# Side-chain swaps in a nanobody against Motility protein B

The target was the OmpA-like domain of Motility protein B from Bacillus subtilis.

Target sequence: SEGLLITIKDSIFFDSGKATIRKEDVPLAKEISNLLVINPPRNIIISGHTDNMPIKNSEFQSNWHLSVMRAVNFMGLLIENPKLDAKVFSAKGYGEYKPVASNKTAEGRSKNRRVEVLILPRG

Starting nanobody, numbered sequentially along the chain: EVQLVESGGGLVQPGRSLTLSCAASGFTSSNSWMGWYRQAPGKQRELVAAIYYDIIVLADSVKGRFTISRDNAKNSIYLQMNSLRPEDTALYYCAAELRSPGGMYWGQGTQVTVSS

Co-folded model of the target and the binder:
Amino acid sequence: SEGLLITIKDSIFFDSGKATIRKEDVPLAKEISNLLVINPPRNIIISGHTDNMPIKNSEFQSNWHLSVMRAVNFMGLLIENPKLDAKVFSAKGYGEYKPVASNKTAEGRSKNRRVEVLILPRG
Amino acid sequence: EVQLVESGGGLVQPGRSLTLSCAASGFTSSNSWMGWYRQAPGKQRELVAAIYYDIIVLADSVKGRFTISRDNAKNSIYLQMNSLRPEDTALYYCAAELRSPGGMYWGQGTQVTVSS
Repeated sequence: SEGLLITIKDSIFFDSGKATIRKEDVPLAKEISNLLVINPPRNIIISGHTDNMPIKNSEFQSNWHLSVMRAVNFMGLLIENPKLDAKVFSAKGYGEYKPVASNKTAEGRSKNRRVEVLILPRG
Repeated sequence: EVQLVESGGGLVQPGRSLTLSCAASGFTSSNSWMGWYRQAPGKQRELVAAIYYDIIVLADSVKGRFTISRDNAKNSIYLQMNSLRPEDTALYYCAAELRSPGGMYWGQGTQVTVSS
């Protein structure tokens, strides 16, 4: 089977500059986890992405740090689904370096601020 | 009564574009997973694209070429298909997964044929 890509805008789960998923949005993450229940199981990559606006705050020194932690935290919620096997998951962050739209416009930056869930093709 | 009515299919040359539309009635589309599936002759029906709030699912084979969107005012979803290829030839179905009445609901399908 061919791969599938789920694209999730960062604002659905995260406050600006934060990697913690808001408690009220945890149910939506659980709903998304059910989409990943595939028989037979497929490998799944969670990747974090930012726009090109620099971040430095008490928690994160770079867009790399923010993007990785968002991916890890989101993965952590997904694997709480008992029908999913944590062994098929990996997480990574790309910082600002894999844009999908122009960083020169607010609209483009909004599209770049995202988490992607890639369900890999079989064999 | 739940209804999904597709339109916009046709015969086009490779490299051209089409926009498919799916008008939903009997439920509010913004509260449901909606999407596009396709079935080529002799093949299983496969997911092409789906949308739920701002969450978008795309098959790898159409990434960069197809875009799914939703117009809540018209209770409709759209599939913009660019750079069409012969392998995109299929019967395209609009589908929705509802909580009440529960289950998966399908349109009648609209044929897309990409041929010289």

All structures and binding changes described here were computed predictions, not measurements.

## Candidate 1: Asp54→Gln/Ile56→Phe/Val57→Met

These three CDR2 swaps left predicted binding essentially unchanged. Gln54 kept the aspartate's contact with target Lys9 and also reached Ile12. Phe56 retained a backbone hydrogen bond to target Thr7 and added packing there, while Met57 extended from target Ile6 to Leu4. Elsewhere, binder Tyr52 stopped packing against target Glu31, and binder Asp60 lost a backbone hydrogen bond to target Glu2. Gains and losses may have cancelled, and the starting design remained the current lead.

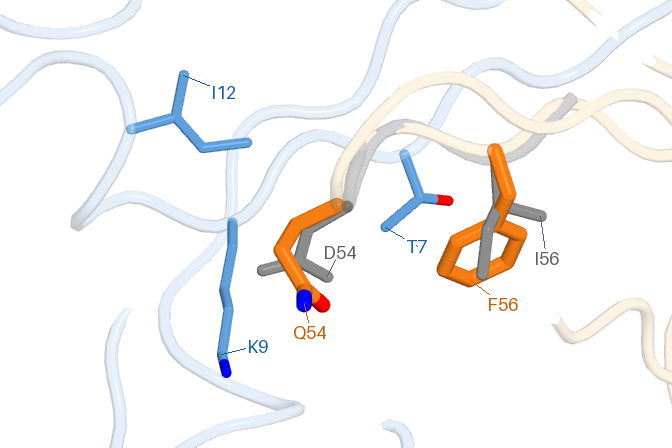
Asp54→Gln and Ile56→Phe beside target Thr7, Lys9 and Ile12, with old side chains in gray, new ones in orange and target residues in blue. Only one of the repeated predictions is pictured each time, with dashes for its possible hydrogen bonds; the discussion ignores those that don't recur across predictions.

## Candidate 2: Trp33→Leu/Val57→Ile/Leu58→Tyr

The calculation strongly disfavored this combination. In the current lead, Trp33 rested against target Leu35, Val57 met target Ile6, and the backbone of Leu58 paired with that of target Leu5. The variant could not be placed reliably on the target, so its contacts could not show which swap was responsible.

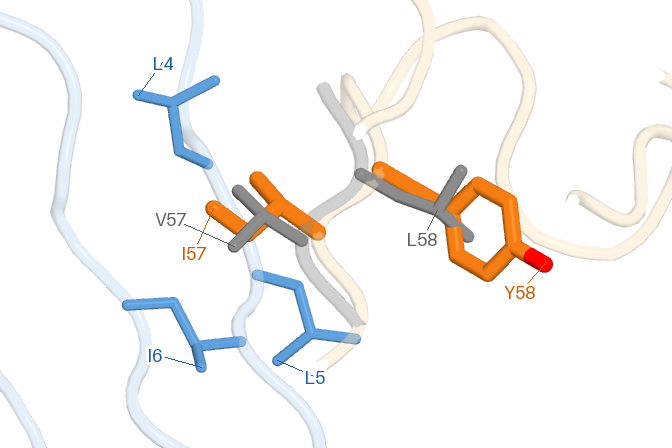
Val57→Ile and Leu58→Tyr with target Leu4, Leu5 and Ile6.

## Candidate 3: Ser100→Gly

Ser100→Gly in CDR3 made no appreciable difference in silico and was not kept. Neither residue held a steady contact with the target. Neighboring binder Arg99 lost its salt bridge to target Glu31, which suggested that this charge pair contributed little.

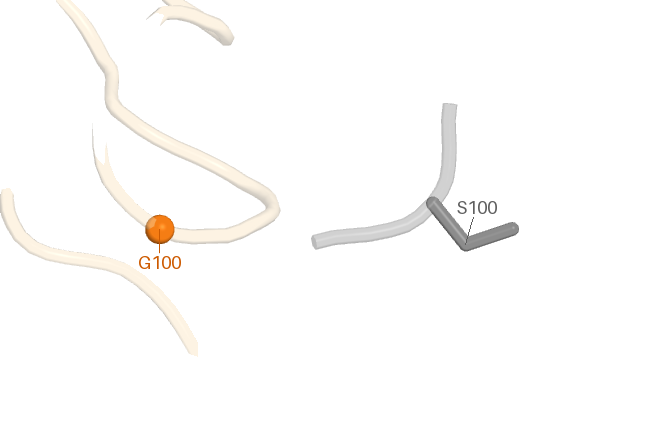
Ser100→Gly, with the old binder overlaid on the new pose and no target residue near enough to draw.

## Candidate 4: Ser29→Val/Leu58→His

With these two swaps, the modelled interaction got weaker. Binder position 29 made no lasting target contact in either form, and His58 preserved the leucine's backbone hydrogen bond to target Leu5. Binder Trp33 even gained a hydrogen bond to target Glu31, so the contacts did not explain the decline.

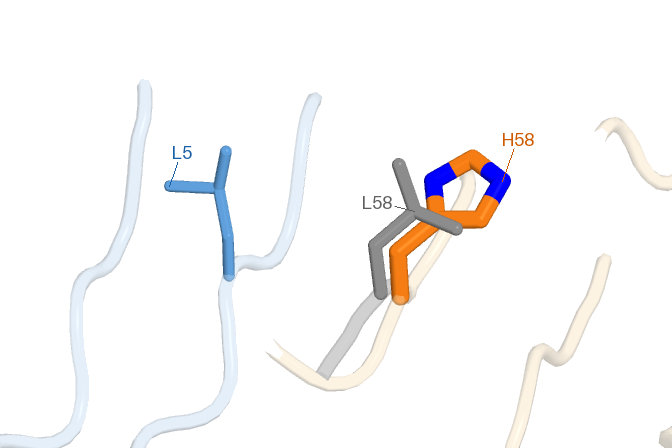
Leu58→His next to target Leu5.

## Candidate 5: Ile56→Leu/Leu58→His

This pair outperformed the starting design in silico and became the current lead. Before and after, binder positions 56 and 58 formed backbone hydrogen bonds with Thr7 and Leu5, respectively, in a target strand. Such bonds can accommodate many side chains, and they revealed no cause for the gain. Since His58 had also appeared in the previous candidate, the accompanying swap probably made the difference.

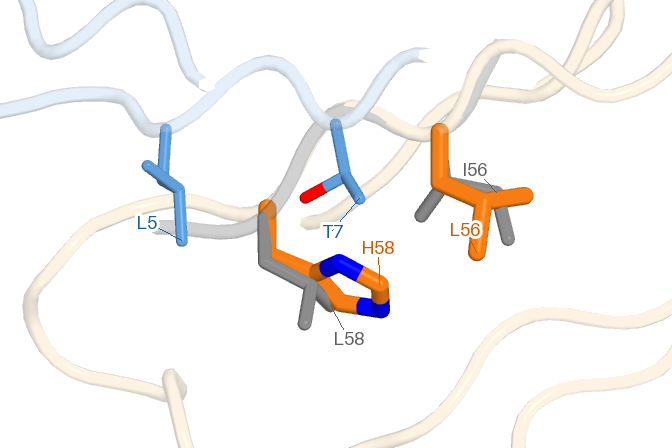
Ile56→Leu and Leu58→His alongside target Leu5 and Thr7.

## Candidate 6: Tyr52→Leu/Asp54→Glu/Val57→Ile

These CDR2 swaps improved predicted binding, and all three were carried forward. Tyr52 had leaned on target Leu28, whereas Leu52 only grazed target Glu31. Glu54, one methylene longer than aspartate, kept the contact with target Lys9 and added Ile12. Ile57 stayed against target Ile6 with a slightly larger hydrophobic side chain. The extra reach at either position may have helped, but no swap was tested alone.

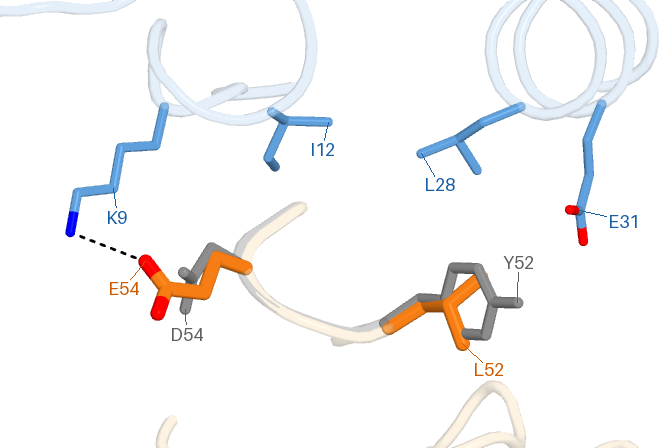
Tyr52→Leu and Asp54→Glu among target Lys9, Ile12, Leu28 and Glu31.

## Candidate 7: Leu52→Lys/Ile57→Trp/Ala59→Arg

Introducing these three residues sharply reduced predicted binding. Ile57 had packed against target Ile6, while Leu52 had brushed target Glu31 and Ala59 had lightly touched target Glu2, Gly3 and Leu4. No dependable pose emerged afterward. Although positive charges near glutamates can be attractive, the added bulk may have disrupted the close pairing of the backbones.

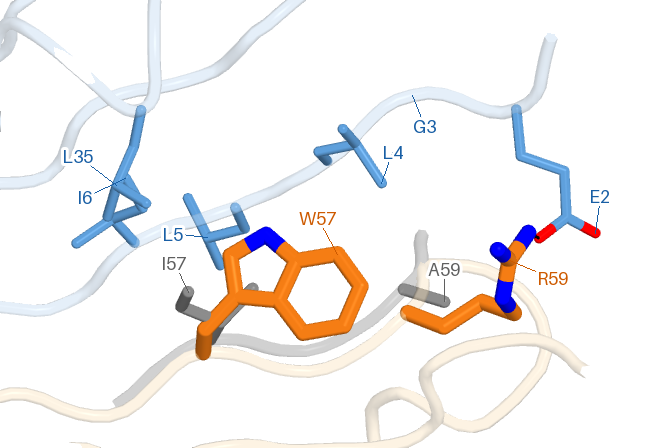
Ile57→Trp and Ala59→Arg with target Glu2 through Ile6 and Leu35.

## Candidate 8: Glu54→Val

Glu54→Val alone made the modelled interaction much weaker. The glutamate had lain against target Lys9 and Ile12, but with valine the binder's placement became uncertain. Aspartate, glutamine and glutamate had all been accommodated here, so a negative charge seemed unnecessary. The position may instead have needed polarity, or tolerated branching next to the backbone poorly.

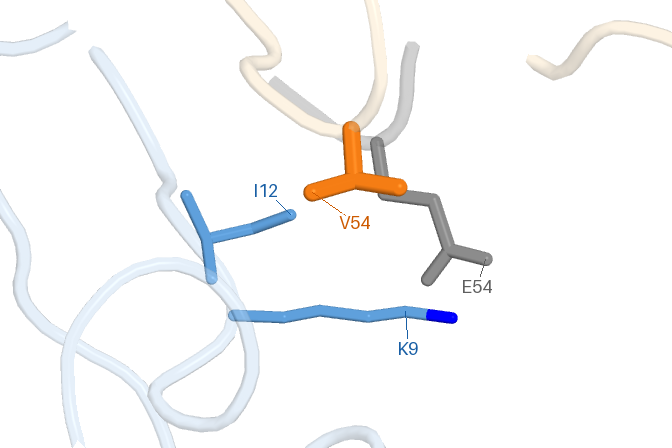
Glu54→Val near target Lys9 and Ile12.

## Candidate 9: Ile55→Val/Leu56→Ile/His58→Leu

Shortening residue 55 while restoring the original residues at 56 and 58 was heavily disfavored by the calculation. Val55 still met target Ile8 and Ile32 but lost Leu28, and the backbone bonds to target Thr7 and Leu5 survived. New packing appeared between binder Leu47 and target Leu4, and from binder Leu52 and Arg99 to target Glu31. These modest changes did not account for so large a drop.

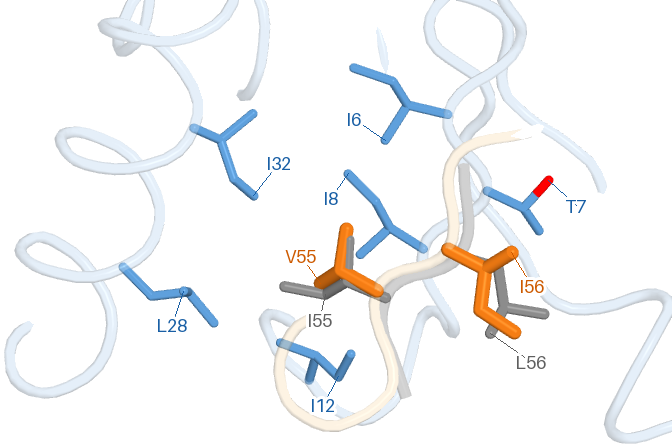
Ile55→Val and Leu56→Ile with target Thr7, Ile8, Leu28 and Ile32.

## Candidate 10: Ser30→Glu/His58→Tyr/Glu97→Arg

This set underperformed the current lead by a wide margin in silico and yielded no trustworthy pose. Of the replaced residues, only His58 had engaged the target steadily, through its backbone bond to Leu5. The larger ring, the altered charges or both could have been responsible.

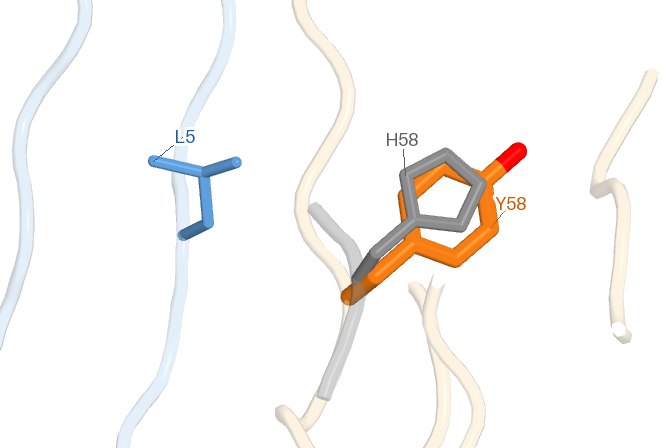
His58→Tyr beside target Leu5.

## Candidate 11: Ser30→Glu/His58→Tyr/Leu98→Pro

With Leu98→Pro accompanying Ser30→Glu/His58→Tyr, predicted binding was reduced relative to the current lead. Tyr58 maintained the backbone bond to target Leu5, and binder positions 30 and 98 had no stable target contact before or after. Binder Trp33 gained packing and a hydrogen bond with target Glu31, leaving the loss unexplained. Tyrosine at 58 had now appeared in three disfavored candidates, though never alone.

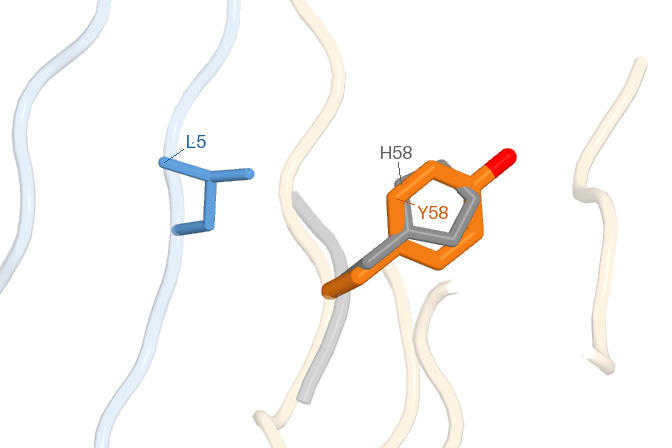
His58→Tyr shown with target Leu5.

## Candidate 12: Met104→Phe

After Met104→Phe, the modelled interaction was about as strong as before. Neither side chain at this CDR3 position touched the target consistently, so the ring apparently had nothing to add. The current lead kept its methionine.

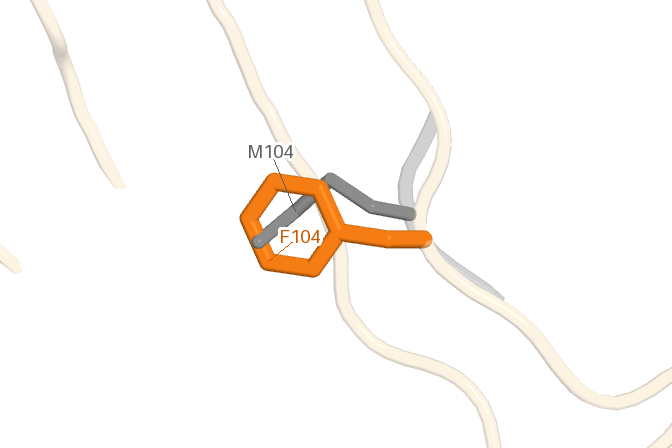
Met104→Phe, with no target residue close enough to show.

## Candidate 13: Arg99→Ser/Ser100→Gly

Trimming these two CDR3 side chains left predicted binding about level, and neither swap was kept. Arg99 had only skimmed target Glu31 in the current lead, and Ser99 lost that touch. Binder position 100 still had no steady partner. Again, this part of the loop appeared peripheral.

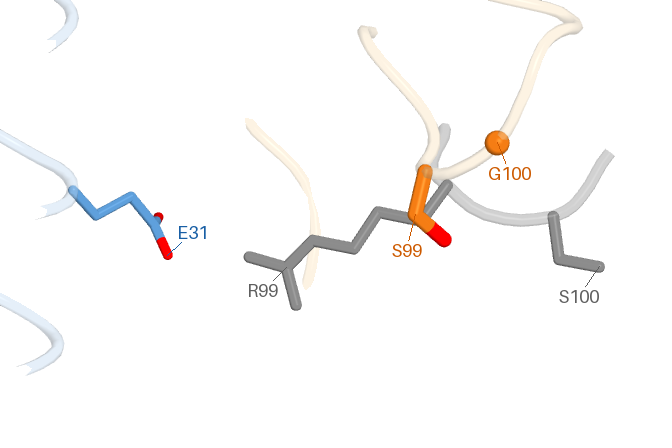
Arg99→Ser and Ser100→Gly with target Glu31.

## Candidate 14: Leu56→Trp/Ile57→Asp/Arg99→Asn

Together, these swaps greatly weakened the modelled interaction. Leu56 had bonded to the backbone of target Thr7, Ile57 had sat against target Ile6, and Arg99 had just reached target Glu31. The variant had no well-defined placement. Putting a charged aspartate against a hydrophobic side chain was a plausible cause, although the bulky tryptophan could also have interfered.

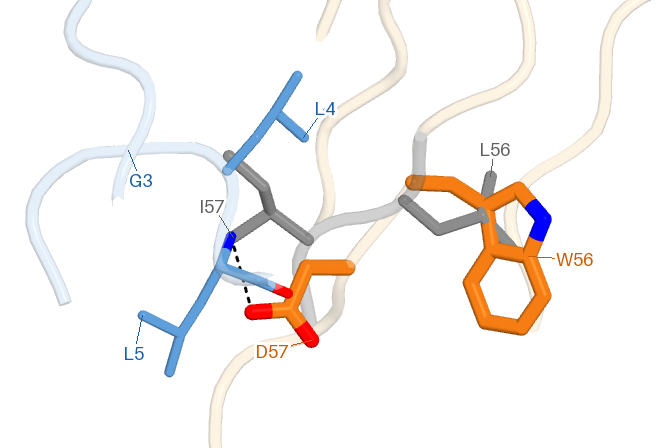
Leu56→Trp and Ile57→Asp with target Gly3, Leu4 and Leu5, the old binder superimposed on the new pose.

## Candidate 15: Trp33→Leu

On its own, Trp33→Leu in CDR1 was favored by the calculation and joined the current lead. Tryptophan had packed against target Leu35, which the smaller leucine scarcely reached, while framework Leu47 of the binder gained contact with target Leu4. Removing the large ring may have let the binder settle more comfortably along the strand. The same swap had been part of candidate 2, showing that a disfavored combination can contain a swap that helps in another setting.

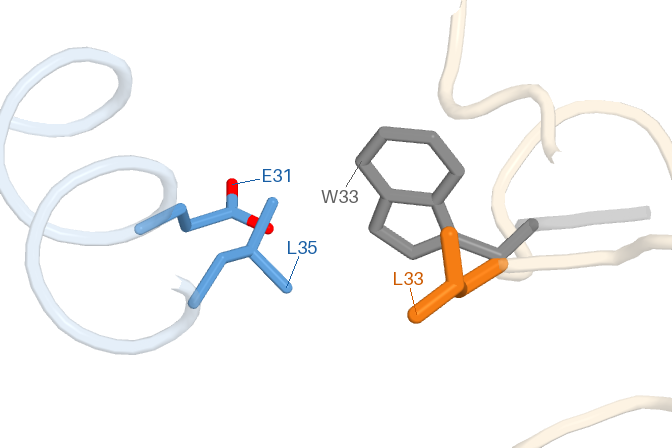
Trp33→Leu near target Glu31 and Leu35.

## Candidate 16: Tyr53→Ala/Glu54→Tyr/Ile57→Phe

This rearrangement of CDR2 side chains reduced predicted binding severely, leaving no reliable pose. Previously, Tyr53 had packed against target Leu28 and Ile57 against target Ile6, while Glu54 had lightly contacted target Thr7, Lys9 and Ile12. Removing one ring may have cost useful packing, and adding two others may have crowded the strand.

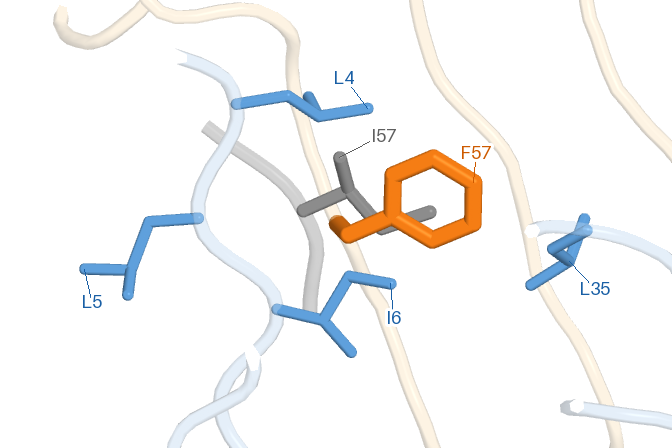
Ile57→Phe with target Leu4, Leu5, Ile6 and Leu35.

## Candidate 17: Asn31→Thr/Ile55→Val/Arg99→Lys

With these conservative swaps, the modelled interaction grew stronger, and the variant became the current lead. Val55 held on to target Ile8 and Ile32 while giving up Leu28. The salt bridge from Arg99 to target Glu31 became a glancing contact from lysine, and binder position 31 still had no steady target contact.

The contacts offered no clear reason for the gain. However, Val55 was evidently acceptable here, hinting that candidate 9 had suffered from its reversions at 56 and 58 or from its different background.

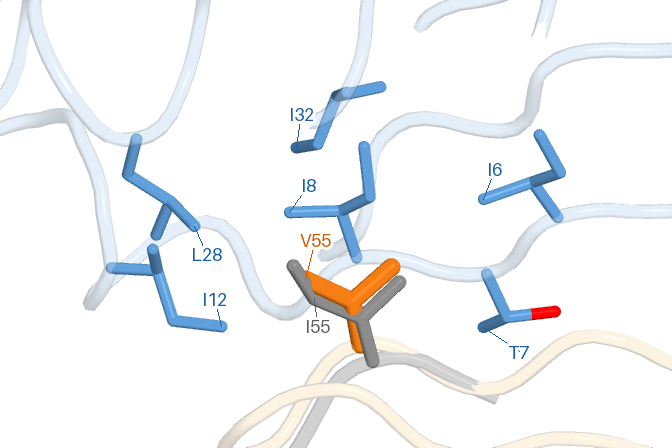
Ile55→Val among target Ile6, Ile8, Ile12, Leu28 and Ile32.

## Candidate 18: Ile57→Trp/His58→Trp

The double tryptophan variant badly underperformed in silico. Ile57 had supplied packing against target Ile6 and His58 a backbone bond to target Leu5, but no convincing complex was predicted once they were replaced. Adjacent indole rings were possibly too bulky for this closely paired segment.

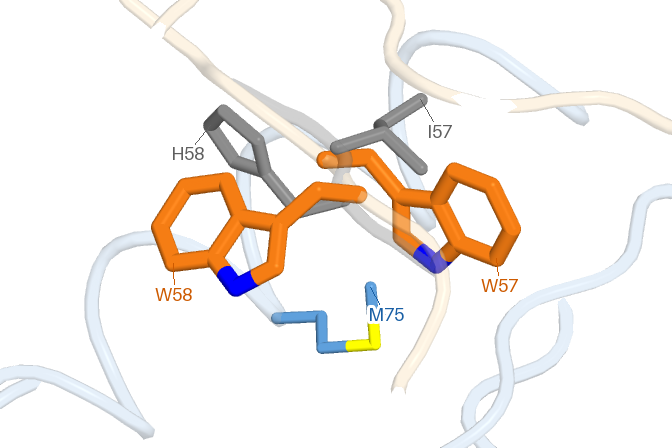
Ile57→Trp and His58→Trp with target Met75, the old binder overlaid on the new pose.

## Candidate 19: Ser32→Ala/Val55→Ile/Lys99→Ser

These three swaps reduced predicted binding and were not kept. Ile55 regained target Leu28 alongside Ile8 and Ile32, and binder Leu52 picked up packing against target Glu31. Ser99 lost the lysine's faint contact with that glutamate, while binder position 32 remained without a steady partner. The contacts did not identify the cause, and added packing again failed to guarantee a predicted gain.

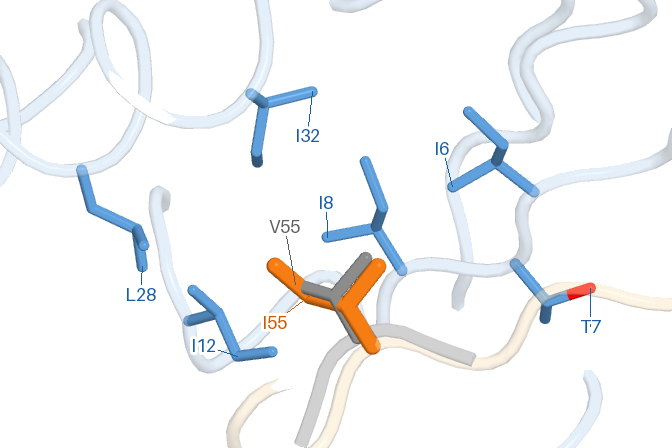
Val55→Ile among target Ile6, Ile8, Ile12, Leu28 and Ile32.

## The final design

Candidate 17 was the best design overall, with a confidently modelled interface and predicted binding far better than at the start. It carried Asn31→Thr/Trp33→Leu/Tyr52→Leu/Asp54→Glu/Ile55→Val/Ile56→Leu/Val57→Ile/Leu58→His/Arg99→Lys.

Final sequence: EVQLVESGGGLVQPGRSLTLSCAASGFTSSTSLMGWYRQAPGKQRELVAAILYEVLIHADSVKGRFTISRDNAKNSIYLQMNSLRPEDTALYYCAAELKSPGGMYWGQGTQVTVSS

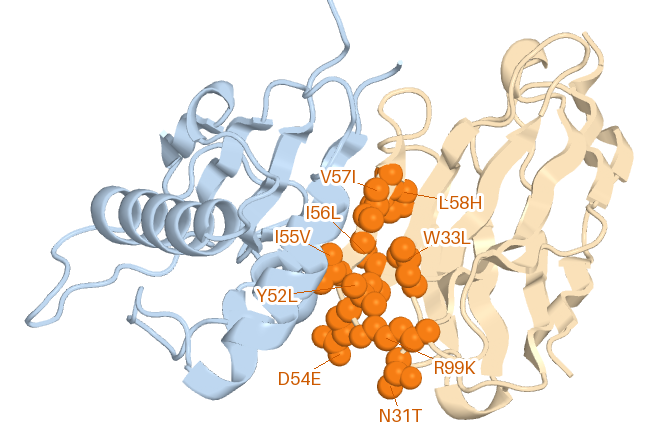
The final complex, with the target in pale blue, the binder in pale orange and side chains that differ from the start as orange spheres.

## What this target wants from a binder

The predictions favored a CDR2 that paired with the target's strand, with binder Leu56 and His58 bonded to the backbone of target Thr7 and Leu5. Binder Asp60 and Ser61 extended the hydrogen bonding to target Glu2, and Asp60 also to Gly3. From the framework, Leu47 and Lys63 packed against target Leu4 and Leu5, respectively.

Around this pairing, the calculation preferred moderately sized aliphatic side chains: Val55 against target Ile8 and Ile32, and Ile57 against target Ile6. Binder Tyr53 covered Leu28 on the target's helix. Leucine at 56 and histidine at 58 were favored together. Single swaps gave the clearest evidence, favoring leucine over tryptophan at binder position 33 and polar, flexible glutamate over valine at 54.

The predictions argued against tryptophan, phenylalanine or aspartate at binder position 57 and tyrosine or tryptophan at 58, although these were tried only in combinations. Swaps confined to CDR3 changed little. Overall, the favored designs kept the backbone pairing intact and surrounded it with hydrophobic side chains of modest bulk.